User: How can an antibody grip a mostly helical patch where greasy methionine, isoleucine and alanine mingle with a few polar residues? The target is an HPr domain-containing protein from Eubacteriales.

Target sequence: MIVKDIEVQVSDNGAHLIAMLVQLASQFKSKINIKKQDKMVNAKSIMGMMAIGLTPGQNIEVNIEGEDETAAAESIENYLHGSK

Starting antibody Fv: VH: QVQLVQSGAELKKPGSSVKVSCKASGYDFEDALDNWVKQAPGQGLEWIGRIFPGLGSPHYNQDFKDKATLTVDKSTNTAYMELSSLRSEDTAVYYCARLNDDLKIDWGQGTLVTVSS VL: DIQMTQSPSTLSASVGDRVTITCKASENILYFLSWYQQKPGKAPKLLIYGANKLETGVPSRFSGSGSGTDFTLTISSLQPDDFATYYCGQFLVGILTFGQGTKVEVK

Co-folded model of the target and the binder:
């Protein structure tokens, strides 16, 4: 299980940010959750991700568990930091 | 089969409150956005707010933040909307509408709330 | 807030006509748009979801197209059952915003 605190540095349109992050998370077999304060949602759920919301400059906790958890953590961190 | 069943019509006096229920059956309550929508007589659809049962955190249309209170009861798969300080302009049909990850929305049958002096 | 501008507000048509209703979003909503039909005294009925996907049981004369900001609902050959009010609705970021509606009425 990997737990990472990640700053959202991507300043994209909120719709595009959420849609792209859900698409990215869905490529991995690992269970991926986004935690903000005391609230947690499935990073593969569009409705959950829309409900929790993401804002540039915000720090979030990402919980990743599975056989590809290292690759998933790296890809998600790179995306949120604006790397491709 | 998914169904959203709302509580029955209400006749209320000005200044009172009303609580409308919306019971979901046939699927997991926690993985959807429960929305509430107002339709005044002869008017279009106006979004009131939504709640995500998995988070329990409502989000309101600014126009309704002092009028509506959204809650959920996970044990009964029921969403609630309470309208306070009722006035005649609150007379409308109120719908619950559930938005799922497949991008589909299911509508309740509507609840007529009539506020008369 | 995301605003949805629907046109026309009212449309007079005859059975057999091709009907086109447009919906414009004030910002990019990708494919997070649905079309609904509503008849008097009834709840709205889902026709199209994800901008262009036909709901189960909806006749194939209904179709949706577009993405981003410009969306279209088309009825290829209007039937008597299709006289109703139509709404577009967006649900990006978990906020549901509707167009003002298009009433399709008998010419």
């Amino acid at each position: 299980m990997i737990v990472k605190d990640i700053e959202v540095q991507v300043s994209d349109n909120g719709a595009h940010l959420i849609a792209m992050l859900v698409q990215l998370a869905s490529q991995f077999k690992s269970k991926i959750n986004i935690k903000k304060q005391d609230k947690m949602v499935n990073a593969k759920s569009i409705m959950g991700m829309m409900a929790i919301g993401l804002t540039p400059g915000q720090n979030i906790e990402v919980n990743i568990e599975g056989e590809d958890e290292t690759a998933a953590a790296e890809s998600i961190e790179n995306y949120l930091h604006g790397s491709k | 089969q998914v169904q959203l069943v709302q509580s029955g019509a209400e006749l209320k006096k000005p200044g009172s409150s009303v609580k409308v229920s919306c019971k979901a059956s046939g699927y997991d309550f926690e993985d959807a956005l429960d929305n509430w929508v107002k339709q005044a007589p002869g008017q279009g659809l106006e979004w009131i707010g939504r709640i995500f049962p998995g988070l329990g955190s409502p989000h309101y249309n600014q126009d309704f933040k002092d009028k509506a209170t959204l809650t959920v009861d996970k044990s009964t798969n029921t969403a609630y909307m309470e309208l306070s300080s009722l006035r005649s302009e609150d007379t409308a049909v109120y719908y619950c509408a559930r938005l799922n990850d497949d991008l589909k929305i299911d509508w309740g049958q509507g609840t007529l709330v009539t506020v008369s002096s | 807030d995301i605003q949805m501008t629907q046109s026309p507000s009212t449309l007079s048509a005859s059975v057999g006509d091709r009907v086109t209703i447009t919906c414009k979003a004030s910002e990019n909503i990708l494919y997070f748009l649905s079309w609904y039909q509503q008849k008097p005294g009834k709840a709205p009925k889902l026709l199209i979801y994800g901008a262009n996907k036909l709901e189960t049981g909806v006749p194939s004369r209904f179709s949706g197209s577009g993405s981003g900001t410009d969306f279209t609902l088309t009825i290829s050959s209007l039937q008597p059952d299709d006289f109703a009010t139509y709404y577009c609705g967006q649900f990006l970021v978990g906020i549901l915003t509707f167009g003002q509606g298009t009433k399709v009425e008998v010419k």

Model: It has to cover nonpolar surface without leaving buried polar groups unpaired. Every structure and binding outcome here is computed, not measured. The starting design has no reliable predicted pose. It is the initial reference, meaning the best design so far, on which each mutation is made. Numbering runs sequentially along each chain.

User: Does binding survive asparagine in place of heavy Ser57 intact?

Model: Yes, it is predicted to stay about the same. This CDR-H2 position remains polar and grows a little, but neither design docks clearly enough to assign contacts. The reference keeps serine.

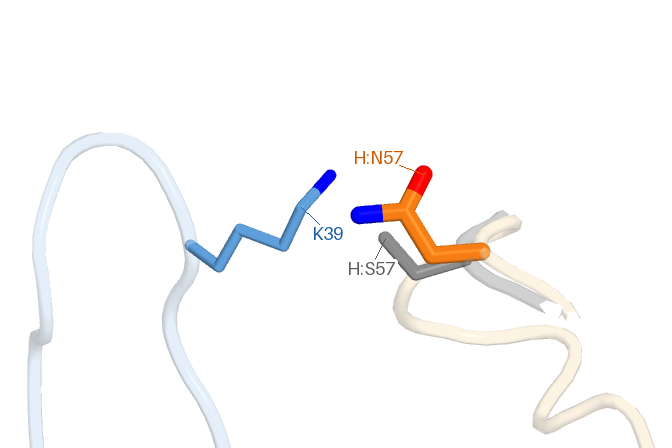
Asparagine (orange) in place of heavy Ser57 (gray), with target Lys39 in blue. Here and below, any dashes link polar atoms that lie close in one sampled model; the text counts only contacts that most of the models share.

User: Will alanine in place of heavy Asp101 let the binder engage the target more strongly?

Model: No, less strongly, by prediction. CDR-H3 loses a charged hydrogen-bond acceptor, though with both poses uncertain, no particular contact can be blamed. Aspartate stays.

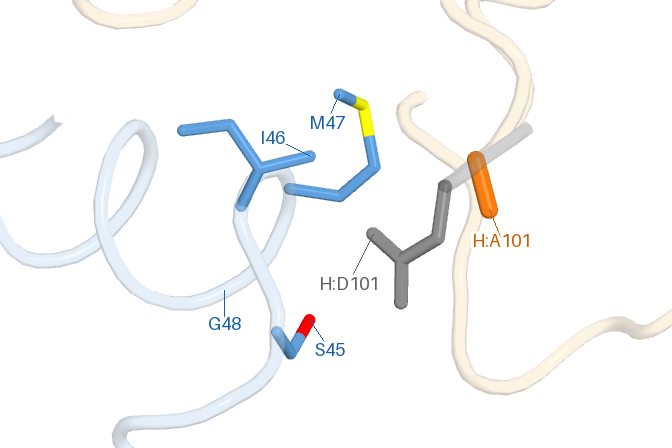
Alanine in place of heavy Asp101, with target Ser45, Ile46, Met47 and Gly48.

User: Would valine in place of light Phe32 be a gain or a loss for binding?

Model: A predicted loss. Valine offers less nonpolar surface than the ring in CDR-L1, which may matter, but neither design has a trustworthy pose to confirm it. Phenylalanine stays.

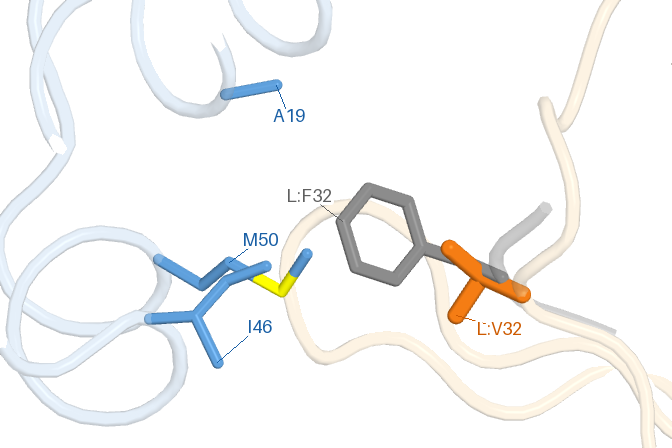
Valine in place of light Phe32, with target Ala19, Ile46 and Met50.

User: Rank aspartate in place of heavy Asn100 against the reference: which binds more strongly?

Model: Neither; they look equivalent in the predictions. The mutation adds negative charge to CDR-H3 with little change of shape, and the pose remains unresolved. It is not carried forward.

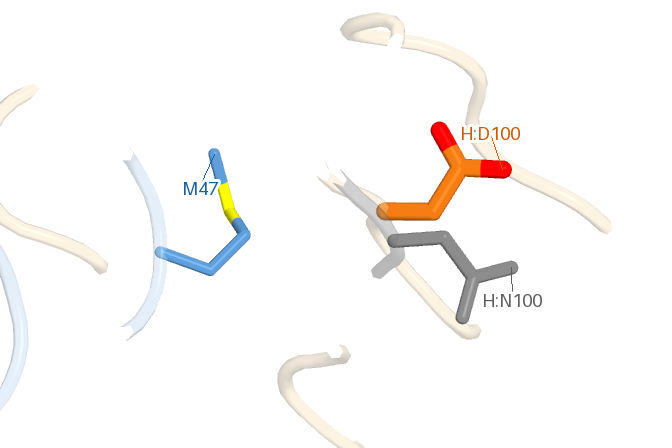
Aspartate in place of heavy Asn100, with target Met47.

User: Which way does phenylalanine in place of heavy Leu33 shift affinity?

Model: Upward; predicted affinity rises. Where there was no settled pose, there now is one, with this CDR-H1 ring lying against target Met47, Met50 and Ala51. A broad aromatic face probably suits the flexible methionines better than leucine's branched tip. This design becomes the reference.

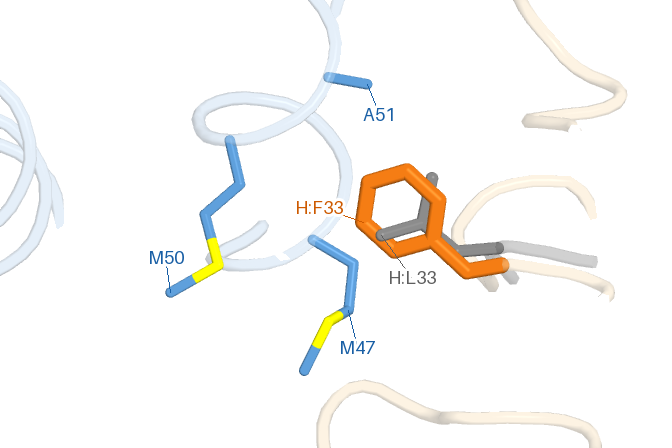
Phenylalanine in place of heavy Leu33, with target Met47, Met50 and Ala51.

User: Does binding hold up with phenylalanine in place of light Asn28?

Model: No, it is predicted to weaken sharply. The CDR-L1 asparagine only grazes target His16, yet with the ring there the complex has no dependable pose. So slight a contact does not explain so large a loss. The reference is unchanged.

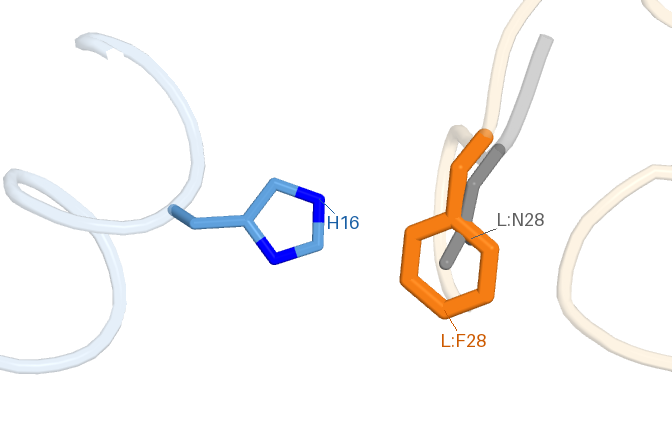
Phenylalanine in place of light Asn28, laid onto the earlier design's pose, with target His16.

User: Will threonine in place of heavy Phe52 give a stronger hold on the target?

Model: No, the modelled hold is far weaker. In CDR-H2, the phenylalanine covers target Met47, Gly48 and Ala51; with threonine, no clear pose emerges. Glycine and alanine leave a helix surface shallow enough for a ring to rest on, and a short polar side chain probably cannot span it. Phenylalanine is retained.

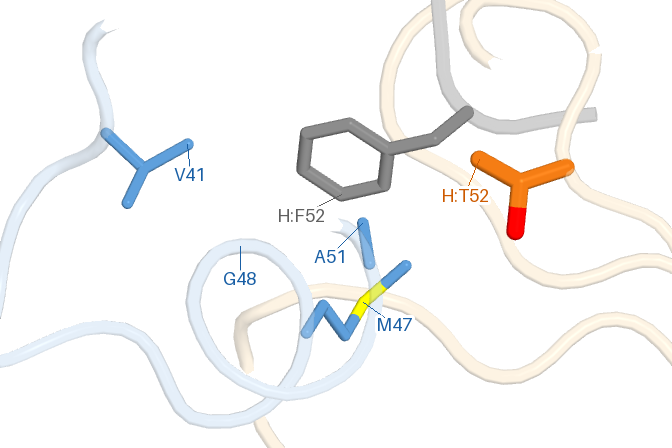
Threonine in place of heavy Phe52, with target Val41, Met47, Gly48 and Ala51.

User: Would isoleucine in place of heavy Phe33 be a gain or a loss?

Model: A large predicted loss. The ring's packing against target Met47, Met50 and Ala51 gives way to an uncertain pose. Both leucine and isoleucine fall short here, suggesting that hydrophobicity needs to come with the ring's size or flatness. Phenylalanine stays.

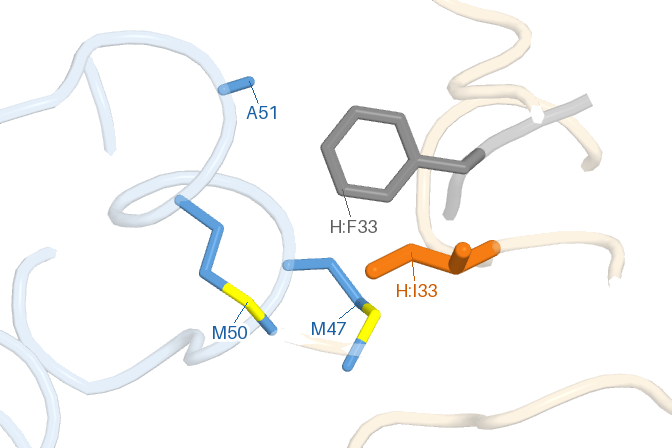
Isoleucine in place of heavy Phe33, with target Met47, Met50 and Ala51.

User: Which binds more strongly, the design with tyrosine in place of heavy Phe52 or the reference?

Model: Neither; their computed binding is about equal. Tyrosine covers the same target residues, Met47, Gly48 and Ala51, so the shared ring seems to do the work. Heavy Asp31 loses its contact with target Ser45, at no evident net cost. The reference keeps phenylalanine.

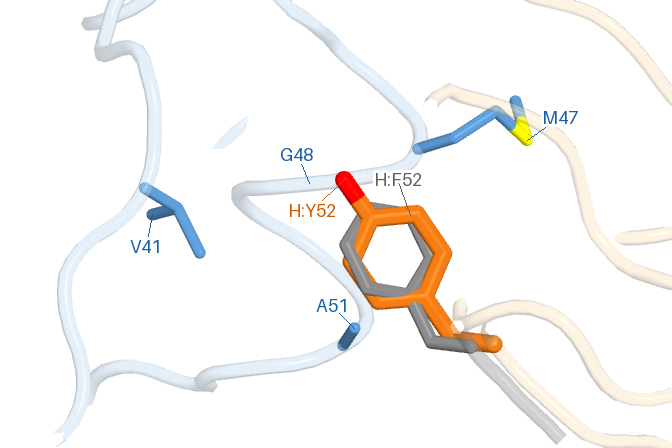
Tyrosine in place of heavy Phe52, with target Val41, Met47, Gly48 and Ala51.

User: Predict the direction in which glycine in place of heavy Leu103 shifts affinity.

Model: Downward; expected affinity drops steeply. The leucine only brushes target Ile46 and Met47, but the glycine design has no convincing pose. Those light contacts hardly account for that; perhaps leucine supports the shape of CDR-H3, while glycine loosens the loop. Leucine remains.

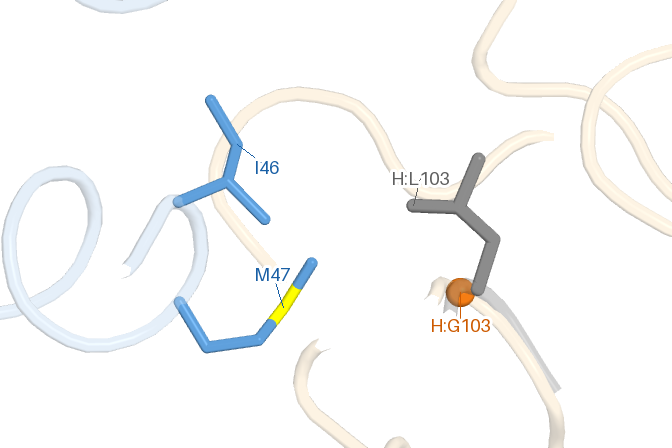
Glycine in place of heavy Leu103, with target Ile46 and Met47.

User: Does binding survive asparagine in place of light Val93 intact?

Model: Yes, and it is predicted to improve. The CDR-L3 valine rests against target Ala15, whereas asparagine just skims target Met50. These contacts do not explain the gain, though a polar amide might be more comfortable if the position is partly exposed to water. This design is the new reference.

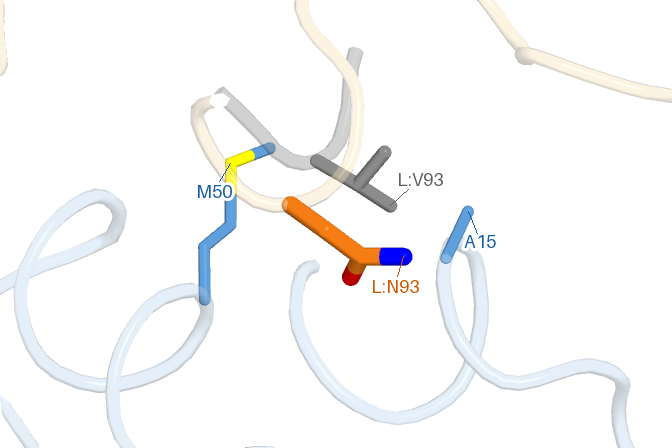
Asparagine in place of light Val93, with target Ala15 and Met50.

User: On this reference, will phenylalanine in place of light Asn28 let the binder engage more strongly?

Model: Yes, more strongly, according to the prediction. Asparagine scarcely reaches target Asn13, while the ring packs against that loop residue, although light Leu30 loses contact with target His16. The same mutation fared much worse earlier, and the backgrounds differ only at light position 93. Its effect therefore appears to depend on that residue, possibly through how the light chain sits. The reference now includes light Phe28.

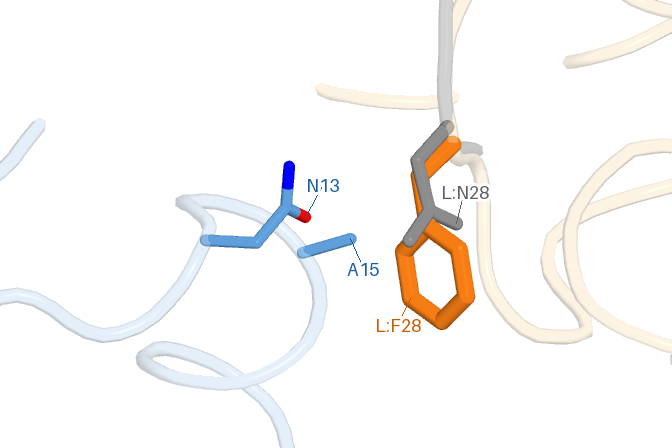
Phenylalanine in place of light Asn28, with target Asn13 and Ala15.

User: Is isoleucine in place of heavy Phe52 a gain or a loss for binding?

Model: A large loss, as modelled. Without the ring over target Met47, Gly48 and Ala51, the pose becomes unreliable. Nonpolar isoleucine fails as threonine does, while tyrosine is tolerated, which points to a need for a flat aromatic side chain. Phenylalanine stays.

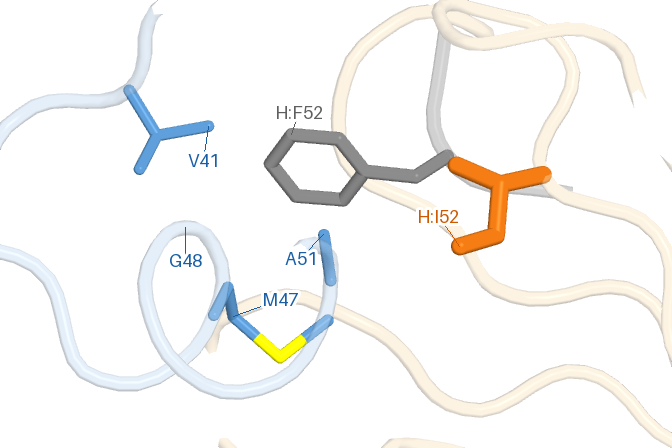
Isoleucine in place of heavy Phe52, with target Val41, Met47, Gly48 and Ala51.

User: Rank methionine in place of light Leu30 against the reference.

Model: The reference is predicted to bind more strongly. Its CDR-L1 leucine contacts target Ala15, while methionine also reaches target His16 and Ala19. The wider contact does not explain the decline; the cost of ordering a more flexible side chain is one possibility. Leucine is kept.

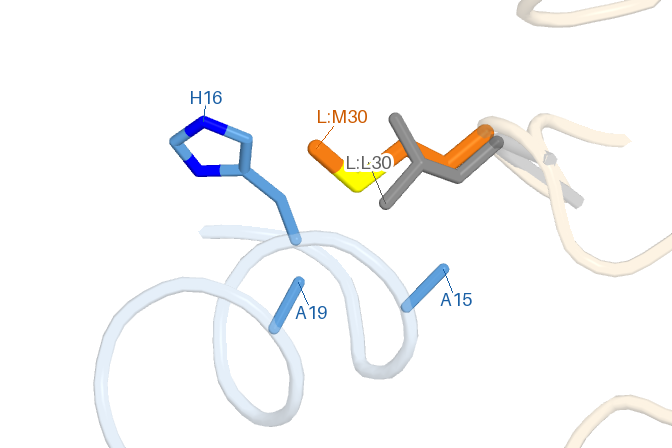
Methionine in place of light Leu30, with target Ala15, His16 and Ala19.

User: In which direction does valine in place of heavy Asp101 move affinity?

Model: Downward; predicted affinity falls a long way. Aspartate hydrogen-bonds to target Ser45 and the backbone of Ile46 and Met47, and packs against Ser45 and Met47. Valine keeps only the Met47 packing. Elsewhere, heavy Leu103, light Leu30 and light Phe91 lose their contacts with target Ile46, Ala15 and Met47, respectively. New packing of heavy Asp31 on target Met47 and a backbone hydrogen bond between light Phe28 and target Asn13 do not compensate.

The carboxylate probably caps the start of a target helix, where backbone NH groups need partners. Neither valine nor alanine can do that, which fits both losses. Aspartate stays.

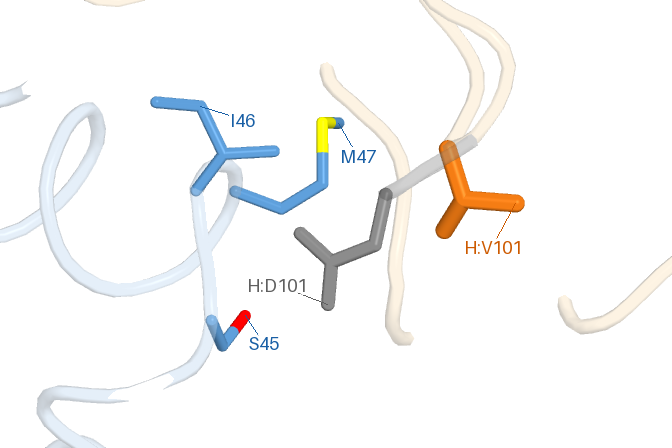
Valine in place of heavy Asp101, with target Ser45, Ile46 and Met47.

User: Which design is best overall?

Model: The one with phenylalanine in place of heavy Leu33, asparagine in place of light Val93 and phenylalanine in place of light Asn28. Its predicted binding is far better than the starting design's, with moderate confidence in the interface.

Its sequence: VH: QVQLVQSGAELKKPGSSVKVSCKASGYDFEDAFDNWVKQAPGQGLEWIGRIFPGLGSPHYNQDFKDKATLTVDKSTNTAYMELSSLRSEDTAVYYCARLNDDLKIDWGQGTLVTVSS VL: DIQMTQSPSTLSASVGDRVTITCKASEFILYFLSWYQQKPGKAPKLLIYGANKLETGVPSRFSGSGSGTDFTLTISSLQPDDFATYYCGQFLNGILTFGQGTKVEVK

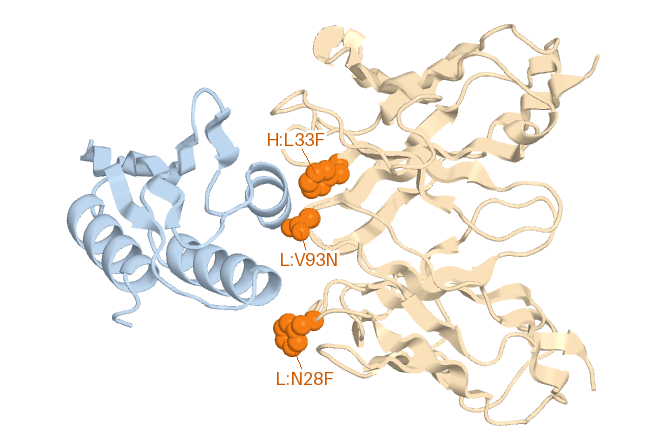
The whole final complex, with the target pale blue, the binder pale orange and side chains that differ from the start as orange spheres.

User: What does this target want from a binder?

Model: The predictions favor aromatic rings on the target helix bearing Met47, Met50 and Ala51: phenylalanine at heavy 33, and phenylalanine or tyrosine at heavy 52. They also favor aspartate at heavy 101 to pair with target Ser45 and the adjoining backbone, with heavy Leu103 and light Phe32 supplying nonpolar bulk around target Ile46.

Near target Asn13 and Ala15, they prefer leucine at light 30 and phenylalanine at light 28, the latter only alongside light Asn93. Heavy Asp31, Leu55 and Leu99 and light Phe91 and Leu92 complete the modelled interface, but no mutation tests them.

They argue against trading the central rings for branched side chains, removing the carboxylate at heavy 101, or putting glycine at heavy 103. Reaching more target residues, as methionine does at light 30, is not enough to improve predicted binding.